The starting design is a 66-residue minibinder against a DUF7344 domain-containing protein from Haloferax mediterranei.

Target sequence: MRKAMELLNRLRDHLEQEREETASTPISTDDAYAVLANERRRRIIEYLVTNDTGDPIEVRAIVAHLVELGEDRNAAYASALQSHCPKLAESQLVEYDGRSKAVLVLPSLHRLYDAHDAFTGELG

Starting design: SNKARKARLAALKSRMKTTSKIISLYKEMKEEMEENGQDTTEVKAQIARYQAKYDALAKKYEAVAQ

Co-folded model of the target and the binder:
Amino acid sequence: MRKAMELLNRLRDHLEQEREETASTPISTDDAYAVLANERRRRIIEYLVTNDTGDPIEVRAIVAHLVELGEDRNAAYASALQSHCPKLAESQLVEYDGRSKAVLVLPSLHRLYDAHDAFTGELG
Amino acid sequence: SNKARKARLAALKSRMKTTSKIISLYKEMKEEMEENGQDTTEVKAQIARYQAKYDALAKKYEAVAQ
């Protein structure tokens, strides 16, 4: 009882710390450029940022948006699951659960999008 | 800059330390659950999840350190 409670408390503390550290980690310039280099991934990023409520967003909702933009549903869905969502997670821009097929937006994604939007705004 | 690079390395190292502690604690939980005859399926999944996170952080640390 006492040992199990002590382990649970220590685990909770470190999980909270891990969450906070992930949320505050700056994205590297190399990661930012690699992430932004793909048009479909940029569309996914924009959708995620503009629809972020703090709750996980289902991949099928992302794909529905891409289809509204004219993309092929099967290709968009496959690439989101197998390529884009994993890549965003590797760069600590989202939390991605491949089992539930849901994406949790992290603060770093907002910072990346804001920088990207400002850059493209200057390009005219 | 060299200052920004050092800051990135320090942040990655801190996250690796935190992740390593999480893995260690999950492993302690698994051992206790095994002694009590409890199902360890979920805790094993968490160990694998955080090990993958650690490995990704270590890979990024090496890339930045280059």

The binding effects described here, like the structures behind them, come from prediction rather than measurement.

Binder helix 1 lies along a target helix. At one end, binder I22, L25, Y26, E28 and M29 cover a largely hydrophobic stretch formed by target L7, L11, H14 and L15. At the other, binder S14, R15 and T18 hydrogen-bond to polar groups, including target Q17, E21 and T22. From binder helix 2, Y50 rests on target L15, while R49, K53 and K60 form salt bridges with target E95, E18 and D31, respectively. Each design below mutates the running best, initially this one.

## Design 1: R15F

The predicted effect of R15F on binding is strongly unfavorable. In helix 1, binder R15 packs against target E21, T22 and Q92 and hydrogen-bonds to T22, T25 and Q92. With phenylalanine, the binder has no reliable placement. An aromatic ring offers bulk but none of arginine's hydrogen-bond donors, which this polar site probably needs.

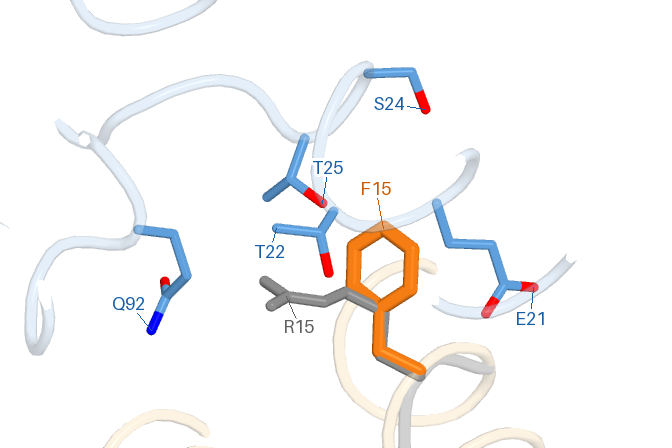
R15F laid onto the earlier pose, with the old side chain gray, the new one orange and target E21, T22, T25 and Q92 blue. Dashes in these pictures mark polar contacts in a single prediction; some don't hold up in repeat predictions, and the text doesn't count them.

## Design 2: E32D

With E32D, modelled binding is essentially unaltered. Binder E32, in helix 1, only grazes target K3, A4 and L7, and the shorter aspartate keeps no lasting contact. There seems to be little to lose here, and the starting design stays.

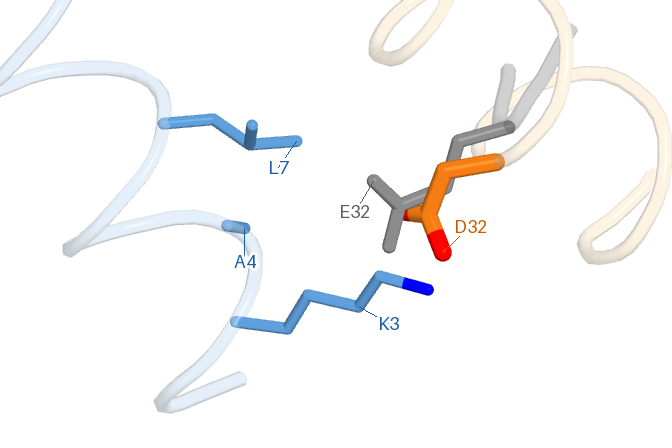
E32D beside target K3, A4 and L7.

## Design 3: R15K, T18N, L25F

Under R15K, T18N and L25F, predicted affinity drops sharply. No dependable pose remains. Lysine keeps the charge of binder R15 but lacks its broad hydrogen-bonding head. Asparagine replaces the threonine bonded to target Q17 and E21, and a rigid ring replaces the leucine against target R10, L11 and H14. Any of these helix 1 changes could contribute.

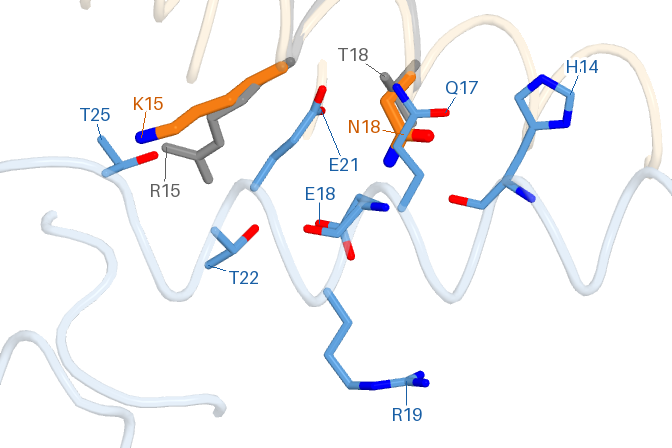
R15K and T18N laid onto the earlier pose, near target Q17, E18, E21, T22 and T25.

## Design 4: R15M, Y26R, K60Y

R15M with Y26R and K60Y falls below the running best in predicted binding. Its placement is uncertain. Methionine cannot supply the hydrogen bonds of binder R15, arginine brings a charge to where Y26 covers target L11, and tyrosine cannot form the salt bridge from K60 to target D31. Each is a plausible cost, and they cannot be separated.

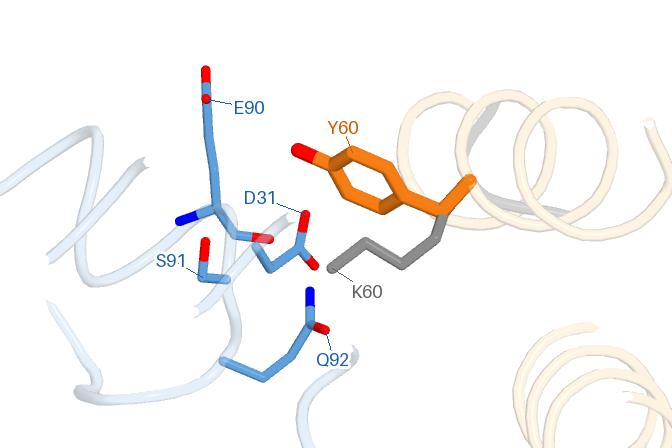
K60Y laid onto the earlier pose, near target D31, E90 and Q92.

## Design 5: T18N, I22L

For T18N with I22L, the computed call is neutral. Binder N18 trades threonine's hydrogen bonds to target Q17 and E21 for bonds to H14, including its backbone, and still packs on Q17. Binder L22 covers target H14, L15 and E18, as isoleucine does. Elsewhere, binder Y50 reaches target E18 and binder R15 stops packing on target T22. These similarly sized replacements appear to make an even trade, and neither is kept.

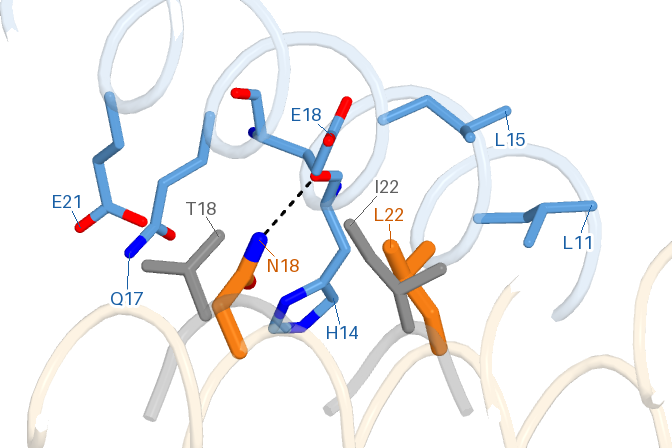
T18N and I22L beside target H14, L15, Q17, E18 and E21.

## Design 6: Y50F

The prediction for Y50F is about the same binding as before. In helix 2, the phenylalanine keeps tyrosine's contact with target L15 and also meets E18. The ring apparently does the work and the hydroxyl is dispensable. With no clear gain, Y50 stays.

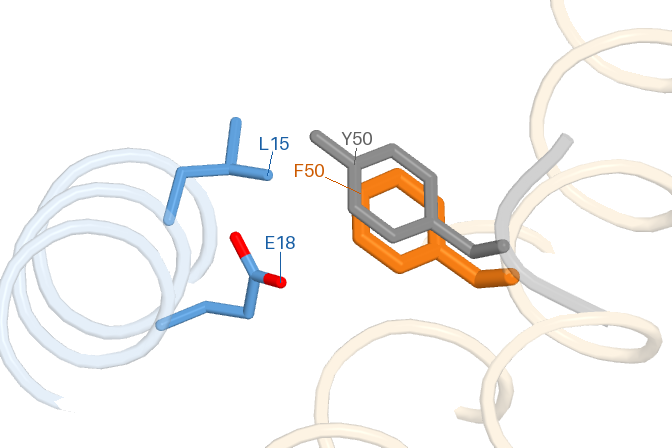
Y50F beside target L15 and E18.

## Design 7: T18Q, I22W

With T18Q and I22W, expected affinity goes down steeply. The complex has no convincing arrangement. Both mutations enlarge side chains on adjacent turns of binder helix 1, facing target H14, L15, Q17 and E18. Tryptophan may be too bulky where the helices meet, and glutamine may not reproduce threonine's short hydrogen bonds, but neither is tested alone.

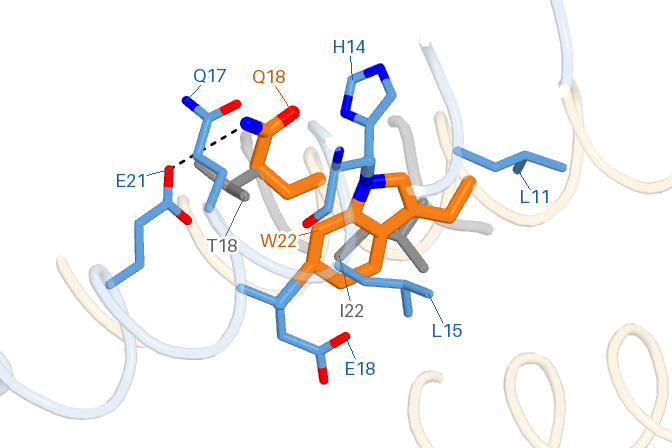
T18Q and I22W beside target H14, L15, Q17, E18 and E21.

## Design 8: R15F, L25M

The prediction places R15F with L25M far below the running best. The binder's position is again unresolved. R15F produces a loss like this by itself in design 1, so the missing arginine is explanation enough. Little can be learned about methionine in place of the leucine that meets target R10, L11 and H14.

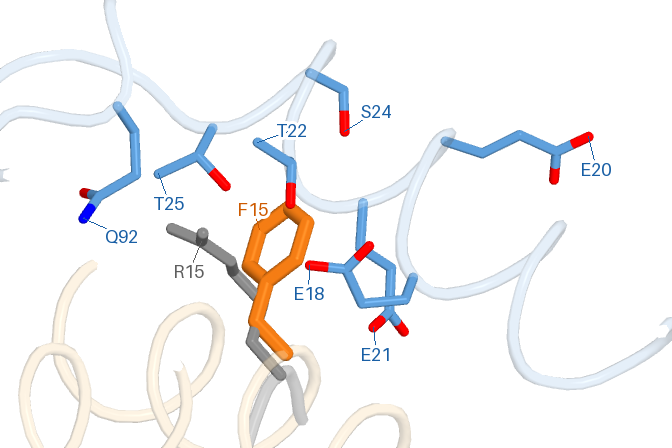
R15F laid onto the earlier pose, near target E21, T22, T25 and Q92.

## Design 9: L12F

L12F is predicted to be favorable for binding. Binder L12, in helix 1, has no persistent target contact, and the larger phenylalanine just reaches T25 in a target loop. Nearby, binder R8 gains packing on target P26, binder A11 on target T25, and binder T18 on target H14. Binder R15 loses its hydrogen bond to target T22, and binder L25 its packing on target H14. The ring's own contact is light, so the benefit may come from the helix settling against the loop. This becomes the running best.

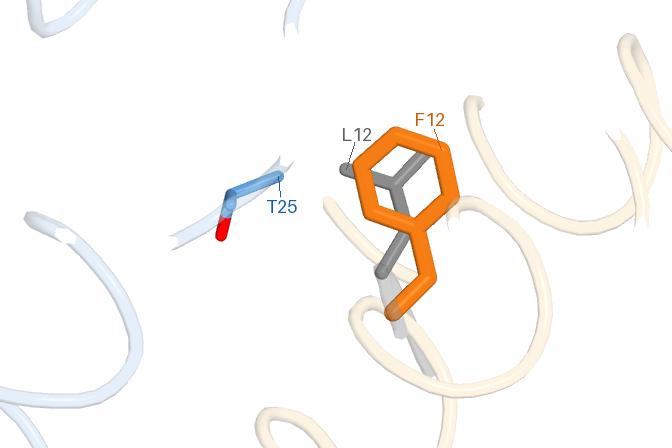
L12F beside target T25.

## Design 10: R8D, R15K, E32D

Modelled binding is severely impaired by R8D, R15K and E32D together. No credible pose emerges. Aspartate shortens binder R8, which lies on target P26 and S28, and reverses its charge. Lysine replaces the arginine hydrogen-bonded to target T25. Since E32D is neutral alone, the other two are likelier causes, and R15K also features in the loss in design 3.

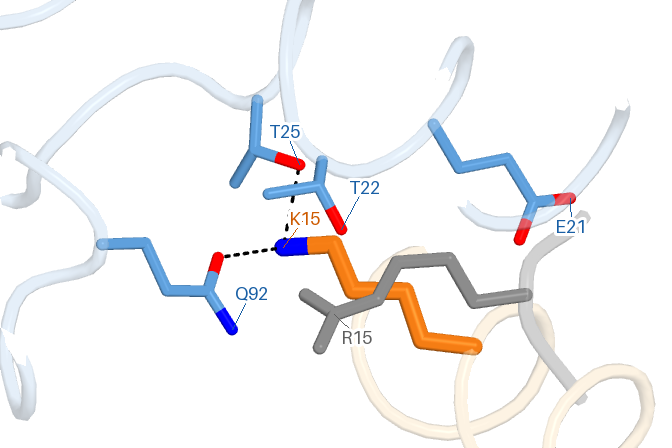
R15K beside target E21, T22, T25 and Q92.

## Design 11: R8Q, K60A

Under R8Q and K60A, computed affinity goes up. Binder Q8 exchanges arginine's packing on target P26 and S28 for a hydrogen bond to the P26 backbone, a natural partner for an amide. Binder K60 by now only brushes target Q92, so alanine, lightly touching E90 and Q92, gives up little. Binder F12 now packs on target T25 and Q92, and binder K53 on target E95. A closer fit at the loops may explain the gain, though the credit cannot be divided. Both mutations carry forward.

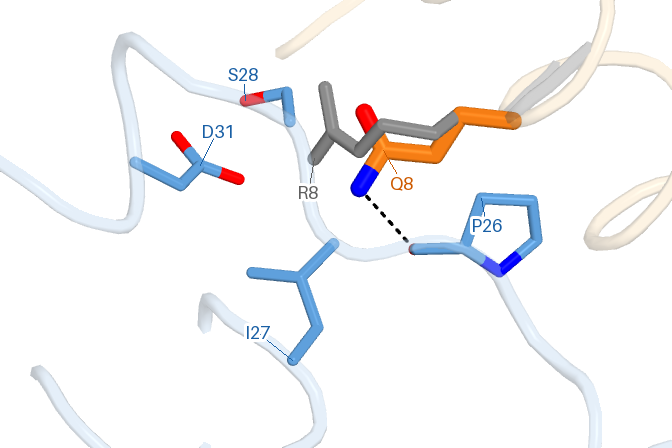
R8Q with the old binder laid onto the new pose, beside target P26, I27 and S28.

## Design 12: E28D, L57M

E28D with L57M lands below the running best in modelled binding. Binder D28 still packs on target L7, and M57 in helix 2 skims target Q92 as leucine does. Binder F12 loses its packing on target T25. Aspartate offers target L7 less hydrocarbon than glutamate, which may matter, but the contacts do not clearly explain the decline.

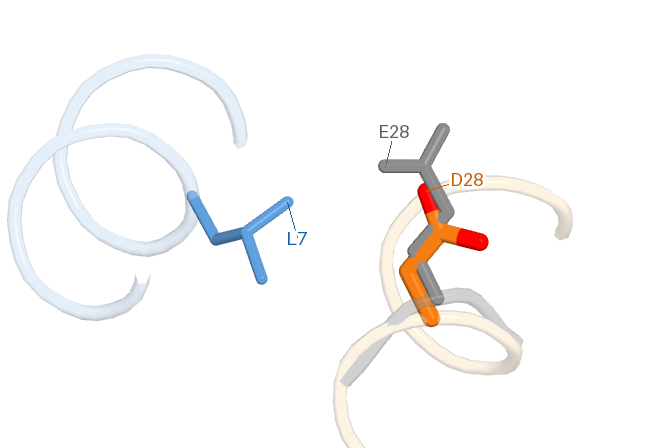
E28D beside target L7.

## Design 13: K21L, I22M

The computed verdict on K21L with I22M is strongly unfavorable. The binder cannot be placed with any certainty. Both original side chains pack on target H14, and binder I22 also covers target L15 and E18. Replacing a long charged chain with a branched one, and a branched one with a flexible one, may spoil that fit. Hydrophobicity alone does not seem sufficient here.

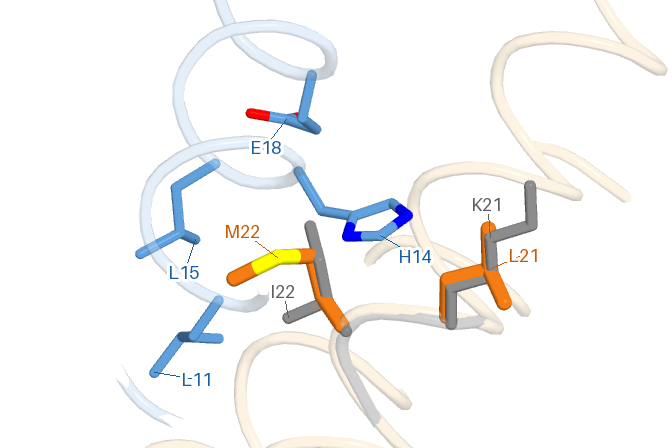
K21L and I22M laid onto the earlier pose, near target H14, L15 and E18.

## Design 14: E28K, Y50V

E28K with Y50V is predicted to impair binding greatly. There is no trustworthy pose to inspect. Lysine reverses the charge of binder E28, which packs on target L7, and might be repelled by nearby target R10. Valine removes the ring that reaches target L15 from helix 2. Either change could be responsible.

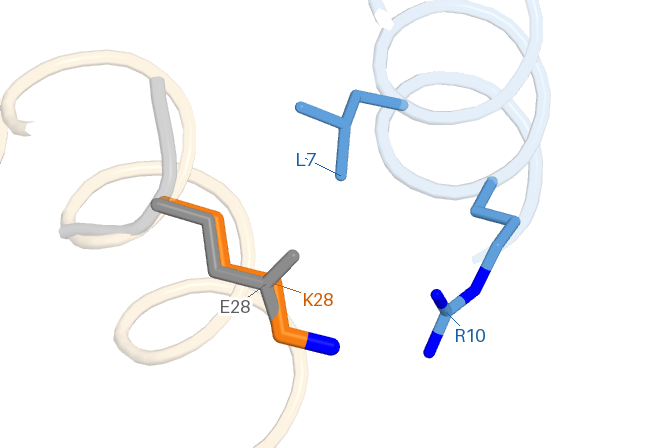
E28K laid onto the earlier pose, near target L7 and R10.

## Design 15: T18L, K53R, L57I

With T18L, K53R and L57I, predicted affinity rises. Binder L18 gives up threonine's hydrogen bonds and its contact with target H14, packing instead on target Q17, E18 and E21. Binder R53 keeps lysine's salt bridges to target E18 and E95, and its broad guanidinium may span them better. Binder I57 stays in marginal contact with target Q92, while binder M29 loses its packing on target L7. The contacts single out no cause, and all three mutations join the running best.

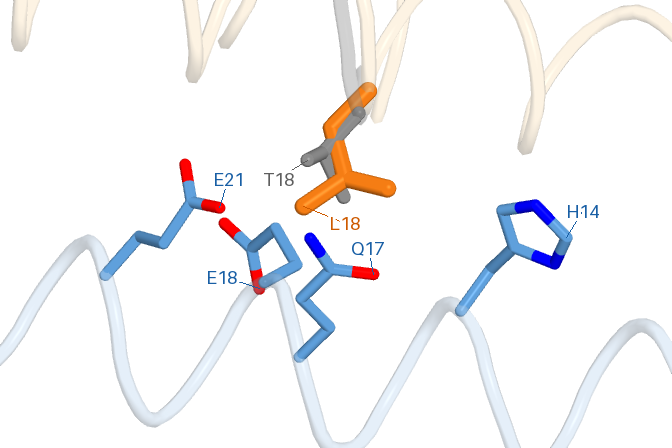
T18L beside target H14, Q17, E18 and E21.

## Design 16: L18T, E28M

L18T with E28M comes out above the running best in predicted binding. The restored binder T18 regains its hydrogen bonds to target Q17 and E21 and its packing on H14. Binder M28 packs on target L7 as glutamate does, but its uncharged, nonpolar chain probably suits leucine better. Binder M29 loses a contact with target L8. Either mutation may drive the gain, and both are kept.

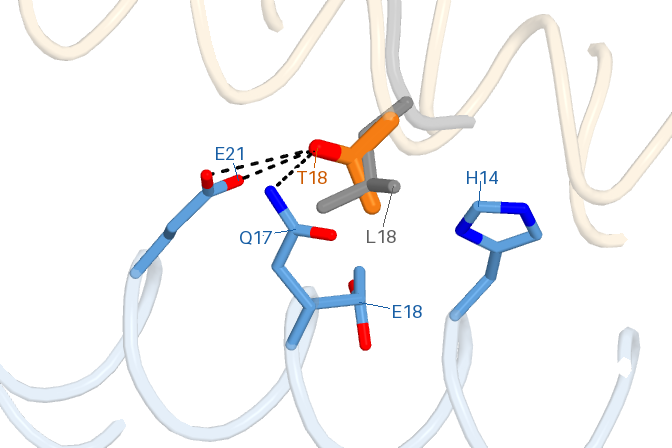
L18T beside target H14, Q17, E18 and E21.

## The resulting binder

Design 16 is the best overall, with a confidently modelled interface and far better predicted binding than the start. It carries R8Q, L12F, E28M, K53R, L57I and K60A. Its unchanged E32 now forms a salt bridge with target K3.

Final sequence: SNKARKAQLAAFKSRMKTTSKIISLYKMMKEEMEENGQDTTEVKAQIARYQARYDAIAKAYEAVAQ

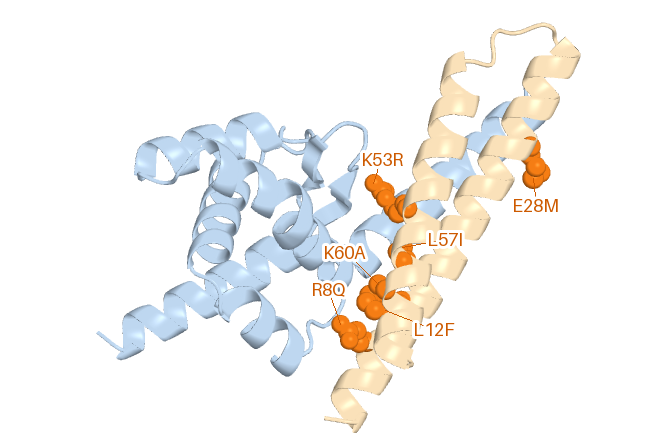
The final complex, with the target pale blue, the binder pale orange and side chains that differ from the start as orange spheres.

## What this target wants

The predictions favor a binder helix that is nonpolar against the target's leucines and hydrogen-bonds to the polar region beyond them. The clearest preference is arginine at binder position 15, among target E21, T22, T25 and Q92. Every design replacing it fares worse, though only phenylalanine is tested alone. Binder F12 helps beside the target loops, and Q8 adds a backbone hydrogen bond there. Position 18 accepts threonine, asparagine or leucine in the combinations tried, with threonine in the best design.

Along target L7, L11, H14 and L15, the predictions favor isoleucine or leucine at binder position 22 and an aromatic ring at 50, alongside K21, L25, Y26, M28 and M29. Target E18 and E95 suit a positive side chain at binder position 53. Binder positions 32 and 60 appear less demanding.

Beyond replacing R15, the changes to avoid are tryptophan or methionine at binder position 22, aspartate or lysine at 28, aspartate at 8 and valine at 50. These cautions are tentative, since each comes from a design with other mutations.